# A minibinder against a DUF458 domain-containing protein

The target was a DUF458 domain-containing protein from Thermotogae.

Target sequence: MKKGGNVFKLKNPTIGTIEFKDLTNFIELFLENKSYKVWVGTDSHARDGVVTFATAIVIYKVGNGATYFYYVTHERRSYDMYSRLIREAEFSLNTAEFIENHLNLIKPEIHLDIGLNGRSKEVFNVVTGYVKGLGYDYKIKPESFAATNVAHLYTK

Starting binder sequence: ESDEERIMRLFREAMKKYEKPLLREVKRYARERGIDLSKGLGLARFDEEDGETIFAVVVFFRRDGKRYYIVAAINVNTGEVEVYEEELR

The predicted pose of the binder on its target:
């Protein structure tokens, strides 16, 4: 289990930083007591010895709409492709655990920036096994929306 | 295309078209009324309900120890824009 002293400074694309104490009110306003899902996904980009990870939290109102929040983490560290995918999964899992413990939302689904083409079966099995081993359902490309579509926007 | 994929695609499309214009409407509303948004928090949302498609920017702010929000919403089907303020209870 990962312990972090990092306080999430969540951002919304419209106006910026949001405090956790206000976030529940925002989500309640959005949901209007409708059925919903929570998706958490991470994508990354490496440049000049720094890897930027962006983690997105998407609240999907079933059949009806969506909103999201995100945060960005910079690490001065080298990753091979496989260890970077594991690190992305770690950010998503830590965020999902935080959401469950502090926001009174339903259990998140983990969106992984991996697909069936161009990757070995071993990498796929390792990453998905890690997520399932911690008790989370997951999606991969092209349904891994929180990673491939949302988080991706904030890695560059 | 699943319902989830369709909704997320439409949300992204609406963000591209409407977020900045609607945020300008919120800022204009606030300026006209002396509302300070310098510490405001916002979100964008997208809703489909009862044959209507609504995209909105919502900005929260504090005044006199109470919480309020300004909504700028567009009905994507008709182009009609509404801007209004309410107290968050």
């Amino acid at each position: 289990m990962k312990k972090g002293g990092n306080v999430f400074k969540l951002k919304n694309p419209t106006i910026g930083t949001i405090e956790f104490k206000d976030l529940t009110n925002f989500i309640e306003l959005f949901l209007e007591n409708k059925s919903y899902k929570v998706w958490v996904g991470t994508d990354s980009h490496a440049r000049d010895g720094v890897v930027t990870f962006a983690t997105a939290i998407v609240i999907y109102k079933v059949g009806n709409g969506a909103t999201y929040f995100y945060y960005v983490t910079h690490e001065r560290r080298s990753y091979d492709m496989y260890s970077r995918l594991i690190r992305e999964a770690e950010f998503s899992l830590n965020t999902a655990e935080f959401i469950e413990n502090h926001l009174n939302l339903i259990k998140p689904e983990i969106h992984l920036d991996i697909g069936l083409n161009g990757r070995s079966k071993e990498v796929f099995n390792v990453v998905t096994g890690y997520v399932k081993g911690l008790g989370y359902d997951y999606k991969i490309k092209p349904e891994s929306f929180a990673a491939t579509n949302v988080a991706h926007l904030y890695t560059k | 295309e699943s319902d989830e994929e369709r909704i997320m695609r439409l949300f992204r499309e609406a963000m591209k078209k409407y977020e900045k214009p609607l945020l300008r409407e919120v800022k204009r509303y606030a300026r006209e009324r002396g509302i300070d948004l310098s510490k405001g928090l916002g979100l964008a949302r997208f809703d489909e309900e009862d044959g209507e498609t609504i995209f909105a920017v919502v900005v929260f702010f504090r005044r006199d120890g109470k919480r309020y929000y300004i909504v700028a919403a567009i009905n994507v089907n008709t182009g009609e824009v509404e801007v209004y303020e309410e107290e968050l209870r």

All structures and effects here were computed, not measured, and real binding may differ.

## The first helix and the neighbouring strands

The first design put tryptophan in place of Phe11 and leucine in place of Phe60, and was predicted to impair binding. Binder Phe11 had rested on target Ala66, Thr67 and Tyr68, and binder Phe60 on target Phe26. The mutant could not be placed reliably, and neither mutation could be blamed alone. The starting sequence remained the parent, the design on which further mutations were made.

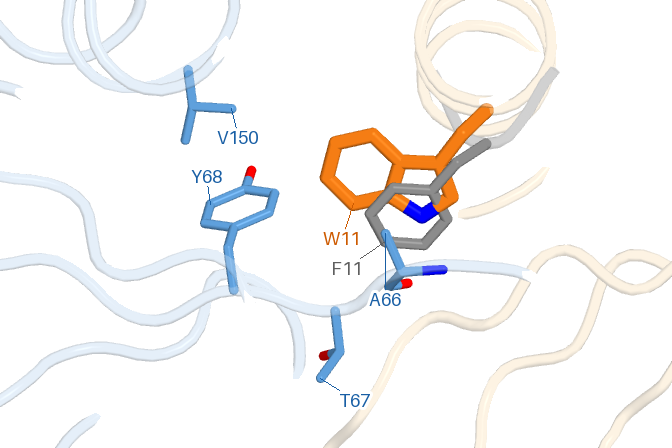
Tryptophan (orange) in place of binder Phe11 (gray), with target Ala66, Thr67, Tyr68 and Val150 (blue). The close-ups each come from a single predicted structure, whose polar contacts are dashed; the description keeps to bonds found in a majority of the models.

Isoleucine in place of Met15, with tryptophan in place of Val58, left predicted binding about the same. Binder residue 15 traded target Pro13 for Tyr68, and the tryptophan reached target Phe26 and Leu29, where valine had made no lasting contact. Binder Glu49 lost its salt bridge to target Lys34, perhaps offsetting the added packing. Neither mutation was kept.

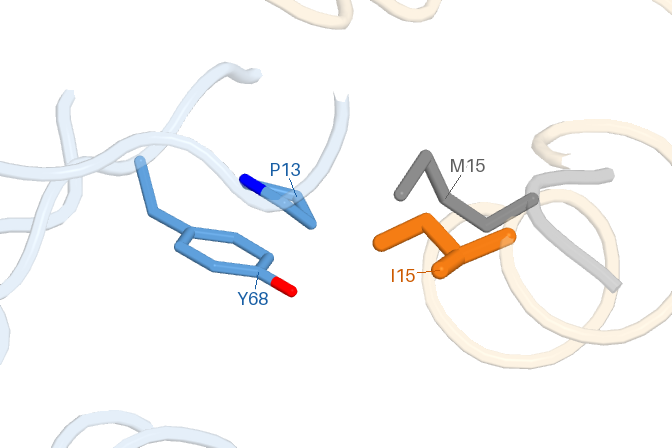
Isoleucine in place of binder Met15, with target Pro13 and Tyr68.

Leucine in place of Phe46 was predicted to impair binding and was dropped. In the parent, this first-strand residue had formed a backbone-to-backbone hydrogen bond with target Ala66. Leucine can make the same bond, so that contact did not explain why the docking became uncertain.

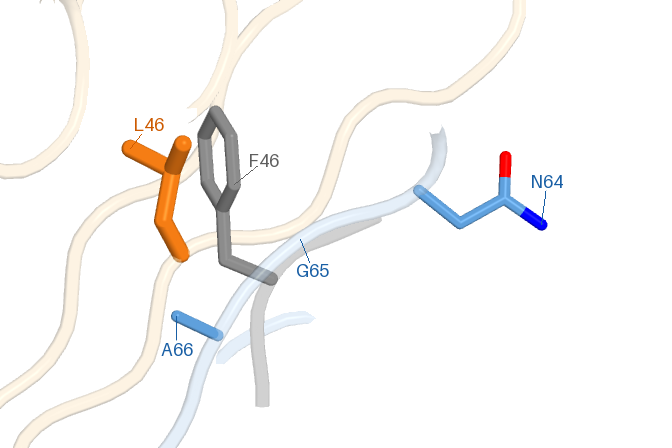
Leucine in place of binder Phe46, with target Asn64, Gly65 and Ala66.

With glutamate in place of Asp3 and phenylalanine in place of Leu23, the prediction was for impaired binding. Binder Asp3 had only grazed target Tyr60, while binder Leu23 lay against target Thr14 and Ile15. A ring may have crowded that target loop, but no dependable complex emerged and the mutations were not separated. Both were discarded.

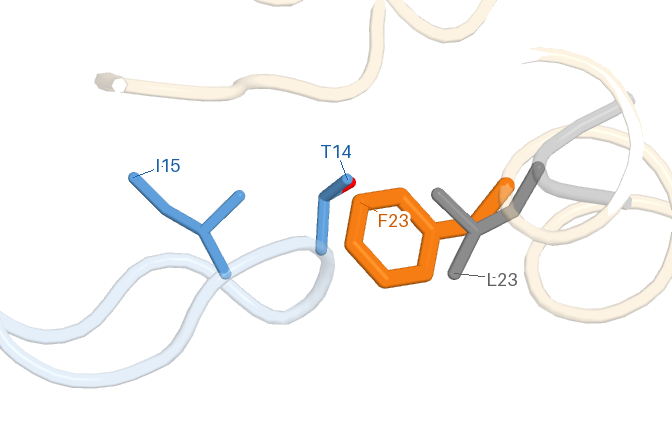
Phenylalanine in place of binder Leu23, with target Thr14 and Ile15.

Methionine in place of Glu4 was predicted to impair binding, so the parent stood. This helix glutamate had paired with target Lys37 while lying against target Trp39 and Tyr60. Methionine suits aromatic neighbours but cannot form a salt bridge, which may be why the binder's position became doubtful.

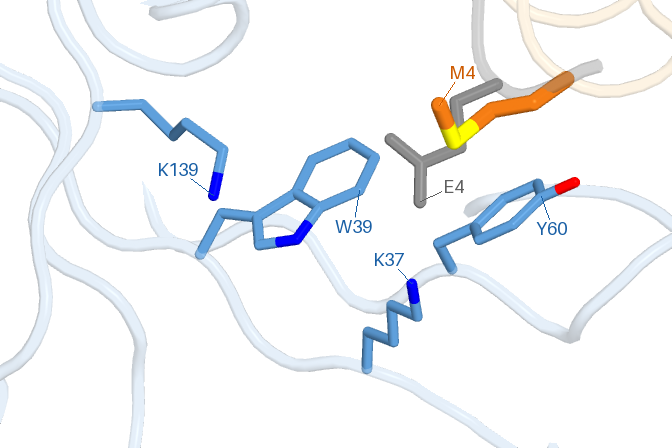
Methionine in place of binder Glu4, with target Lys37, Trp39 and Tyr60.

Next came leucine in place of Glu5 and methionine in place of Gly40, a pair predicted to impair binding. Binder Glu5 had sat near the like charge of target Glu143, and binder Gly40 had brushed target Ile15. Removing a repulsion would ordinarily help, so the old contacts offered no explanation, and the new ones were too uncertain to read. The pair was set aside.

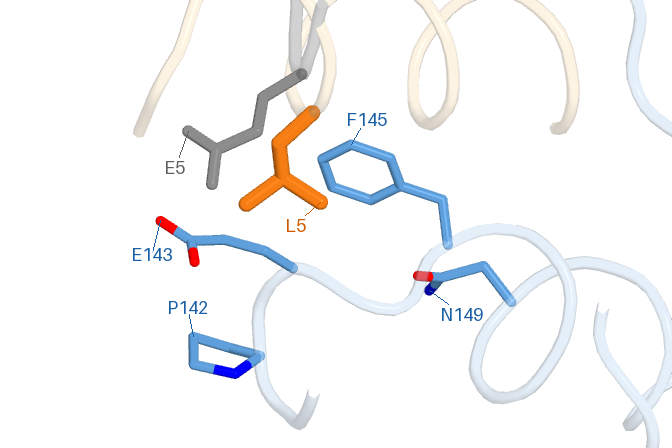
Leucine in place of binder Glu5, with target Pro142, Glu143 and Phe145.

## The first strand, its approach loop and the flanking contacts

Isoleucine in place of Leu41, together with tyrosine in place of Arg45, was predicted to improve binding. In the binder's loop, residue 41 kept its contact with target Ile18 and gave up target Asp22. On the strand, arginine had leaned on target Phe30, whereas tyrosine covered both Phe30 and Thr67. An aromatic ring plausibly suited that patch better than a flexible, charged chain, although either mutation could have supplied the gain. This design became the parent.

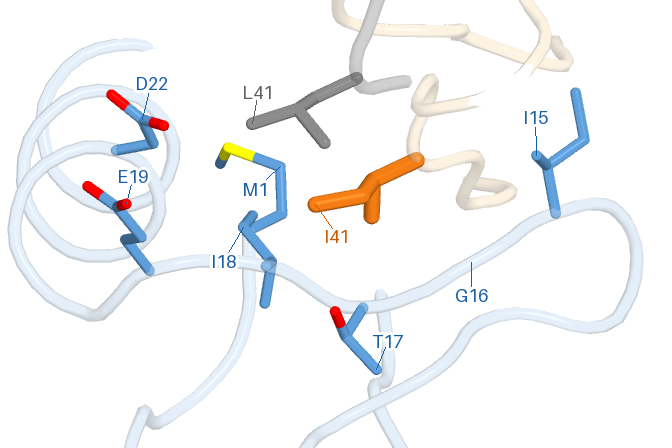
Isoleucine in place of binder Leu41, with target Ile15, Gly16, Ile18 and Asp22.

Tyrosine in place of Leu43 was predicted to impair binding relative to this new parent, and was not kept. Leucine had nestled against target Phe26 and Phe69, but tyrosine merely skimmed target Thr67, and binder Leu88 lost contact with target Asn25. The larger, more polar side chain apparently fitted poorly in this hydrophobic site.

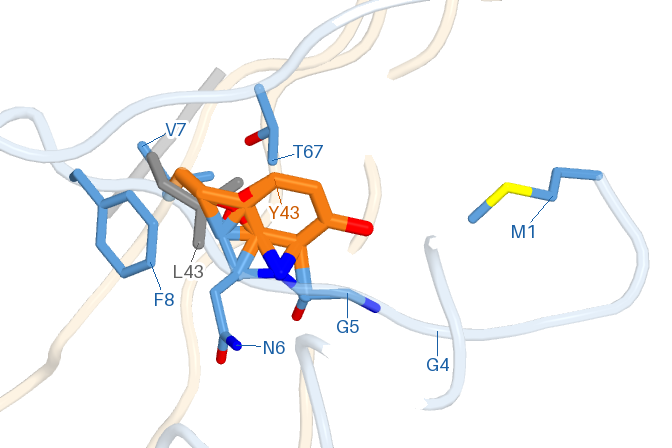
Tyrosine in place of binder Leu43, with target Val7, Phe8 and Thr67.

Putting tyrosine in place of Met8 was predicted to impair binding severely. From the binder's helix, methionine had reached into a hydrophobic cluster of target Trp39, Val58 and Phe145. A rigid phenol probably could not adapt to that space as the flexible thioether had. The design had no convincing docked arrangement and was abandoned.

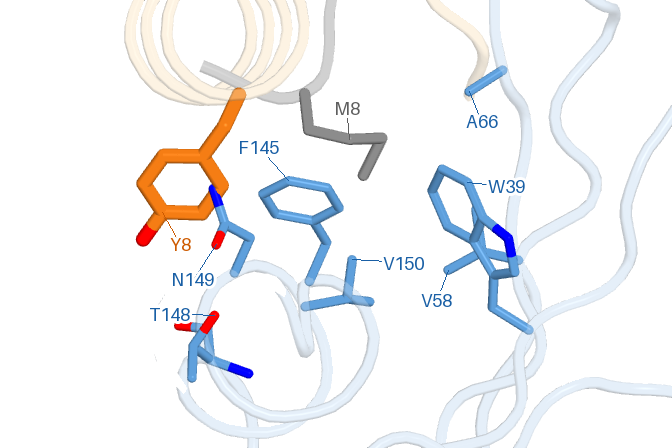
Tyrosine in place of binder Met8, overlaid on the parent's pose, with target Trp39, Val58 and Phe145.

Histidine in place of Ala44 was predicted to improve binding and was carried forward. Both residues made the backbone hydrogen bond to target Thr67. Elsewhere, binder Glu49 lost its salt bridge to target Lys34, and binder Asp47 came near the like charge of target Glu32. The gain belonged to this single mutation, but these contacts did not account for it.

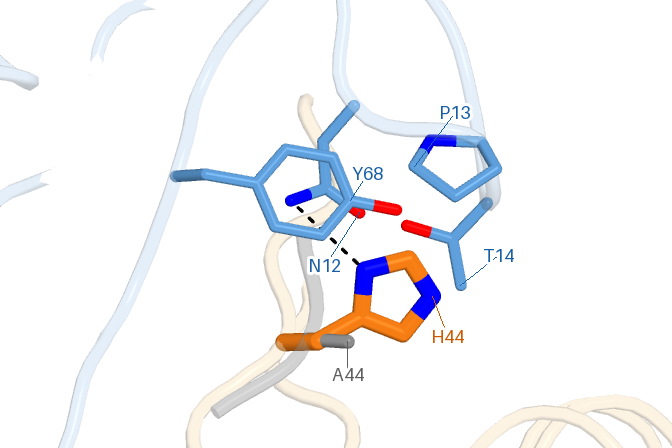
Histidine in place of binder Ala44, with target Asn12, Pro13, Thr14 and Tyr68.

A design with valine in place of Tyr69, on the binder's third strand, was predicted to impair binding. Tyrosine had lightly touched target Leu29, and valine had no consistent partner. Contacts appeared elsewhere, including a hydrogen bond from binder His44 to target Thr14, so the interface gave no clear reason for the decline. Tyrosine stayed.

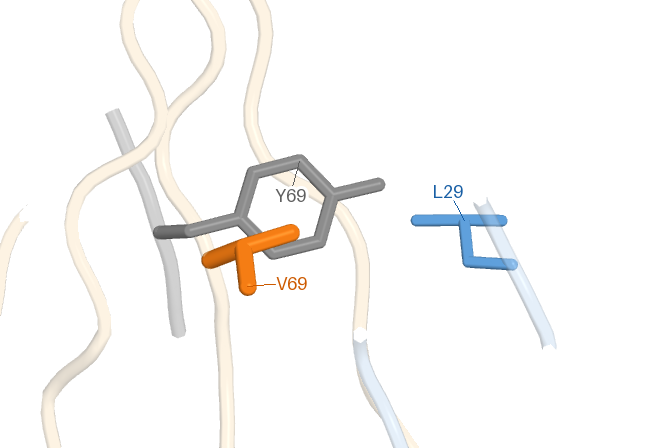
Valine in place of binder Tyr69, with target Leu29.

## Along the helix face

Tyrosine in place of Glu4, combined with glutamine in place of Ile7, was predicted to impair binding greatly and was rejected. The mutations removed the charge that paired with target Lys37 and made a hydrophobic contact with target Tyr60 and Gly65 polar. Either change could have been why the binder found no well-defined position.

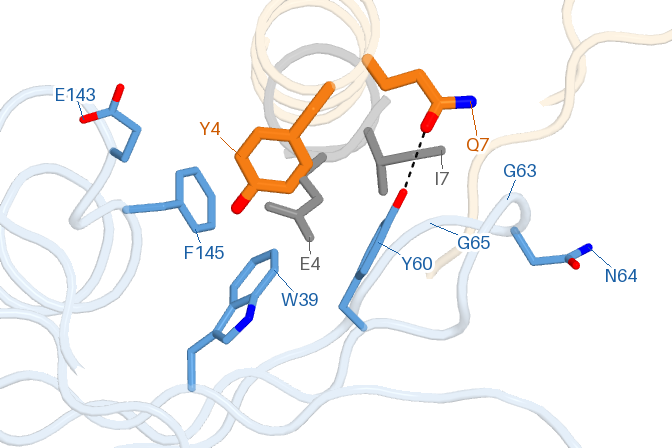
Tyrosine in place of binder Glu4 and glutamine in place of binder Ile7, with target Trp39, Tyr60 and Gly65.

Glycine in place of Arg12 and arginine in place of Glu19 made little difference to predicted binding. Glycine gave up faint contacts with target Asn149 and Leu153. The new arginine brushed target Pro13 and Thr14, much as glutamate had brushed Thr14. Both positions seemed peripheral in this parent, which was retained.

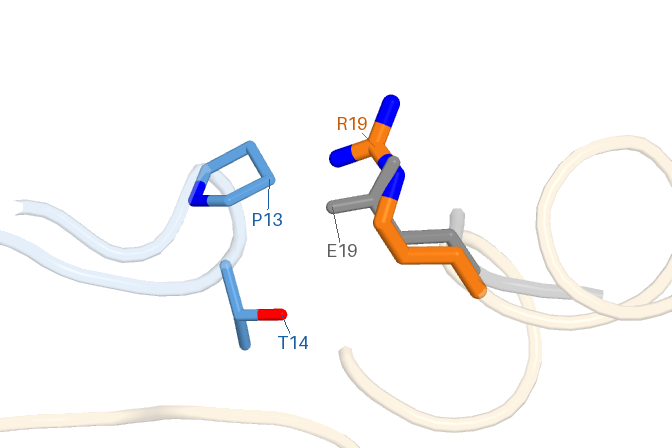
Arginine in place of binder Glu19, with target Pro13 and Thr14.

## The loop, the chain ends and the sheet

Proline in place of Gly42 was predicted to improve binding, and this design became the parent. Glycine had made glancing contacts with target Asn12, Ile15 and Ile18, while proline made no persistent ones. Binder Glu49 regained its salt bridge to target Lys34, and binder Met15 left target Tyr68. Proline restricts backbone motion, so it may have acted indirectly, steadying the loop that led into the first strand.

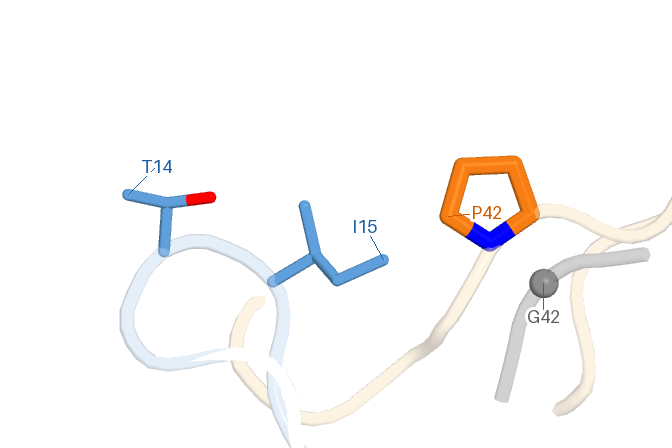
Proline in place of binder Gly42, with target Thr14 and Ile15.

For tyrosine in place of Glu4 with histidine in place of Leu88, the prediction was sharply impaired binding. Binder Glu4 had bridged to target Lys37, and binder Leu88 had lain against target Asp22. The mutant gave no trustworthy complex and was dropped. Histidine's share was unknown, but every design lacking Glu4 had fared worse than its parent.

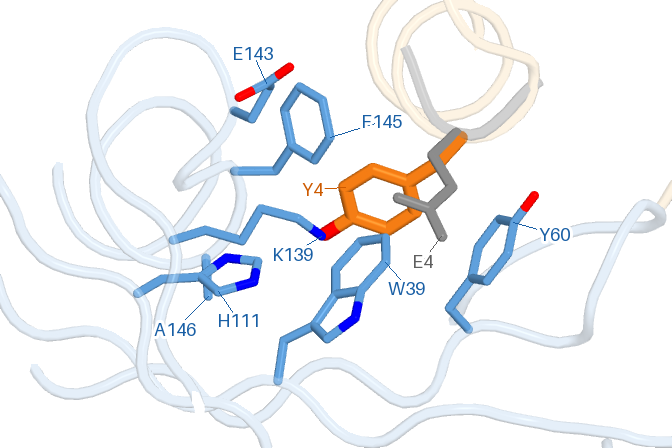
Tyrosine in place of binder Glu4, overlaid on the parent's pose, with target Trp39, Tyr60 and Phe145.

Phenylalanine in place of Leu43 was predicted to impair binding, so leucine remained. The ring met target Ile18 and Phe26 but lost leucine's contact with target Phe69. Tyrosine had lost that contact too, suggesting that the difficulty was aromatic size or shape rather than the hydroxyl alone.

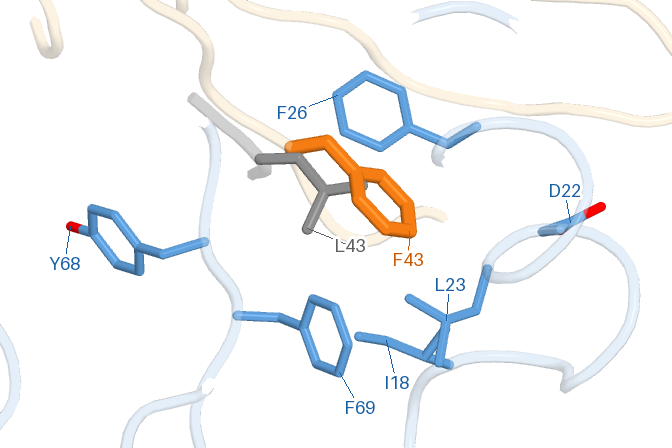
Phenylalanine in place of binder Leu43, with target Ile18, Phe26 and Phe69.

With lysine in place of Arg62, predicted binding was essentially unchanged. The salt bridge from this second-strand position moved from target Asp22 to target Glu19, and binder Arg67 gained a contact with target Lys21. Either positive side chain seemed to serve this acidic patch, and arginine was kept.

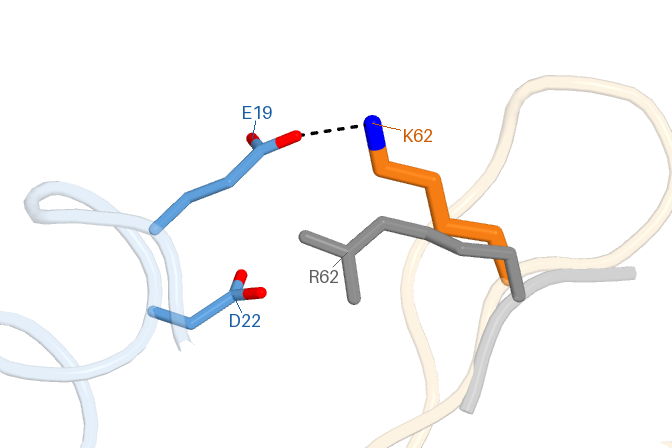
Lysine in place of binder Arg62, with target Glu19 and Asp22.

Tyrosine in place of Asp47 was predicted to impair binding drastically and was not adopted. Aspartate had formed a salt bridge with target Lys61, whereas tyrosine scarcely reached target Asn64 and Gly65. New contacts from binder Met15 and His44 to target Tyr68 did not compensate, suggesting that the charge pair mattered a great deal.

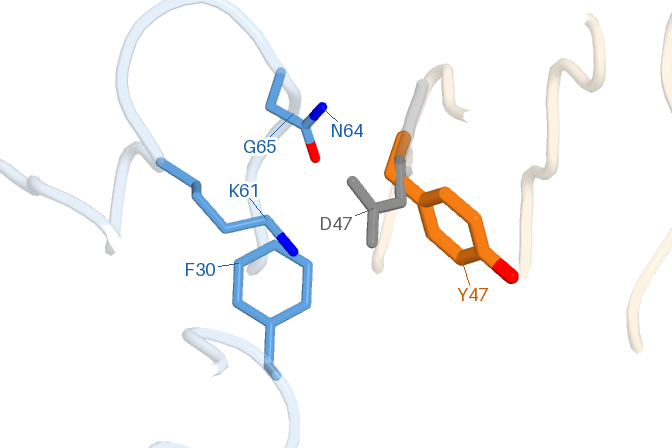
Tyrosine in place of binder Asp47, with target Phe30, Lys61, Asn64 and Gly65.

## The interface as a whole

The best design carried isoleucine in place of Leu41, proline in place of Gly42, histidine in place of Ala44 and tyrosine in place of Arg45. Together these were predicted to improve binding greatly over the start, and the interface was modelled with confidence.

Final binder sequence: ESDEERIMRLFREAMKKYEKPLLREVKRYARERGIDLSKGIPLHYFDEEDGETIFAVVVFFRRDGKRYYIVAAINVNTGEVEVYEEELR

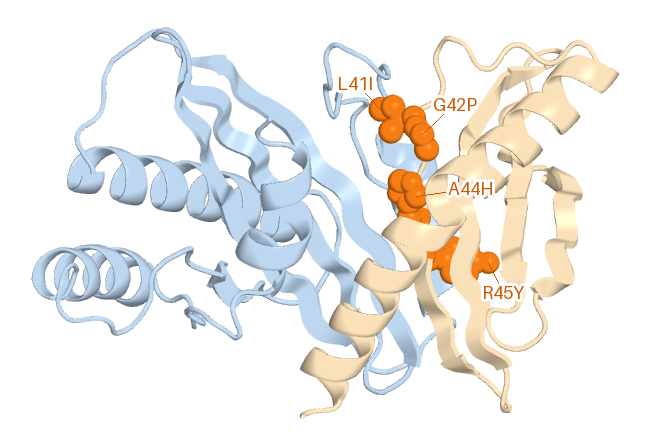
The final complex, with the target pale blue, the binder pale orange and the side chains changed from the start as orange spheres.

On the binder's helix, the predictions favored glutamate at position 4 beside target Lys37, and flexible, hydrophobic methionine at 8 against target Trp39, Val58 and Phe145. Binder Ile7 and Phe11 extended this nonpolar face, though neither was mutated alone.

On the first strand, they favored backbone hydrogen bonds from binder positions 44, 46 and 48 to target Thr67, Ala66 and Asn64. The preferred side chains were leucine at 43 against target Phe69, phenylalanine at 46, aspartate at 47 opposite target Lys61, and histidine at 44, which hydrogen-bonded to target Tyr68 in the final model. Tyrosine at 45, over target Phe30, was favored jointly with isoleucine at 41. Proline suited the loop at 42, and either arginine or lysine served at 62.

The changes to avoid, by these predictions, were removing the binder's negative charges at 4 and 47, forcing aromatic rings into 8 and 43, and trading the rings at 46 and 69 for smaller aliphatic side chains.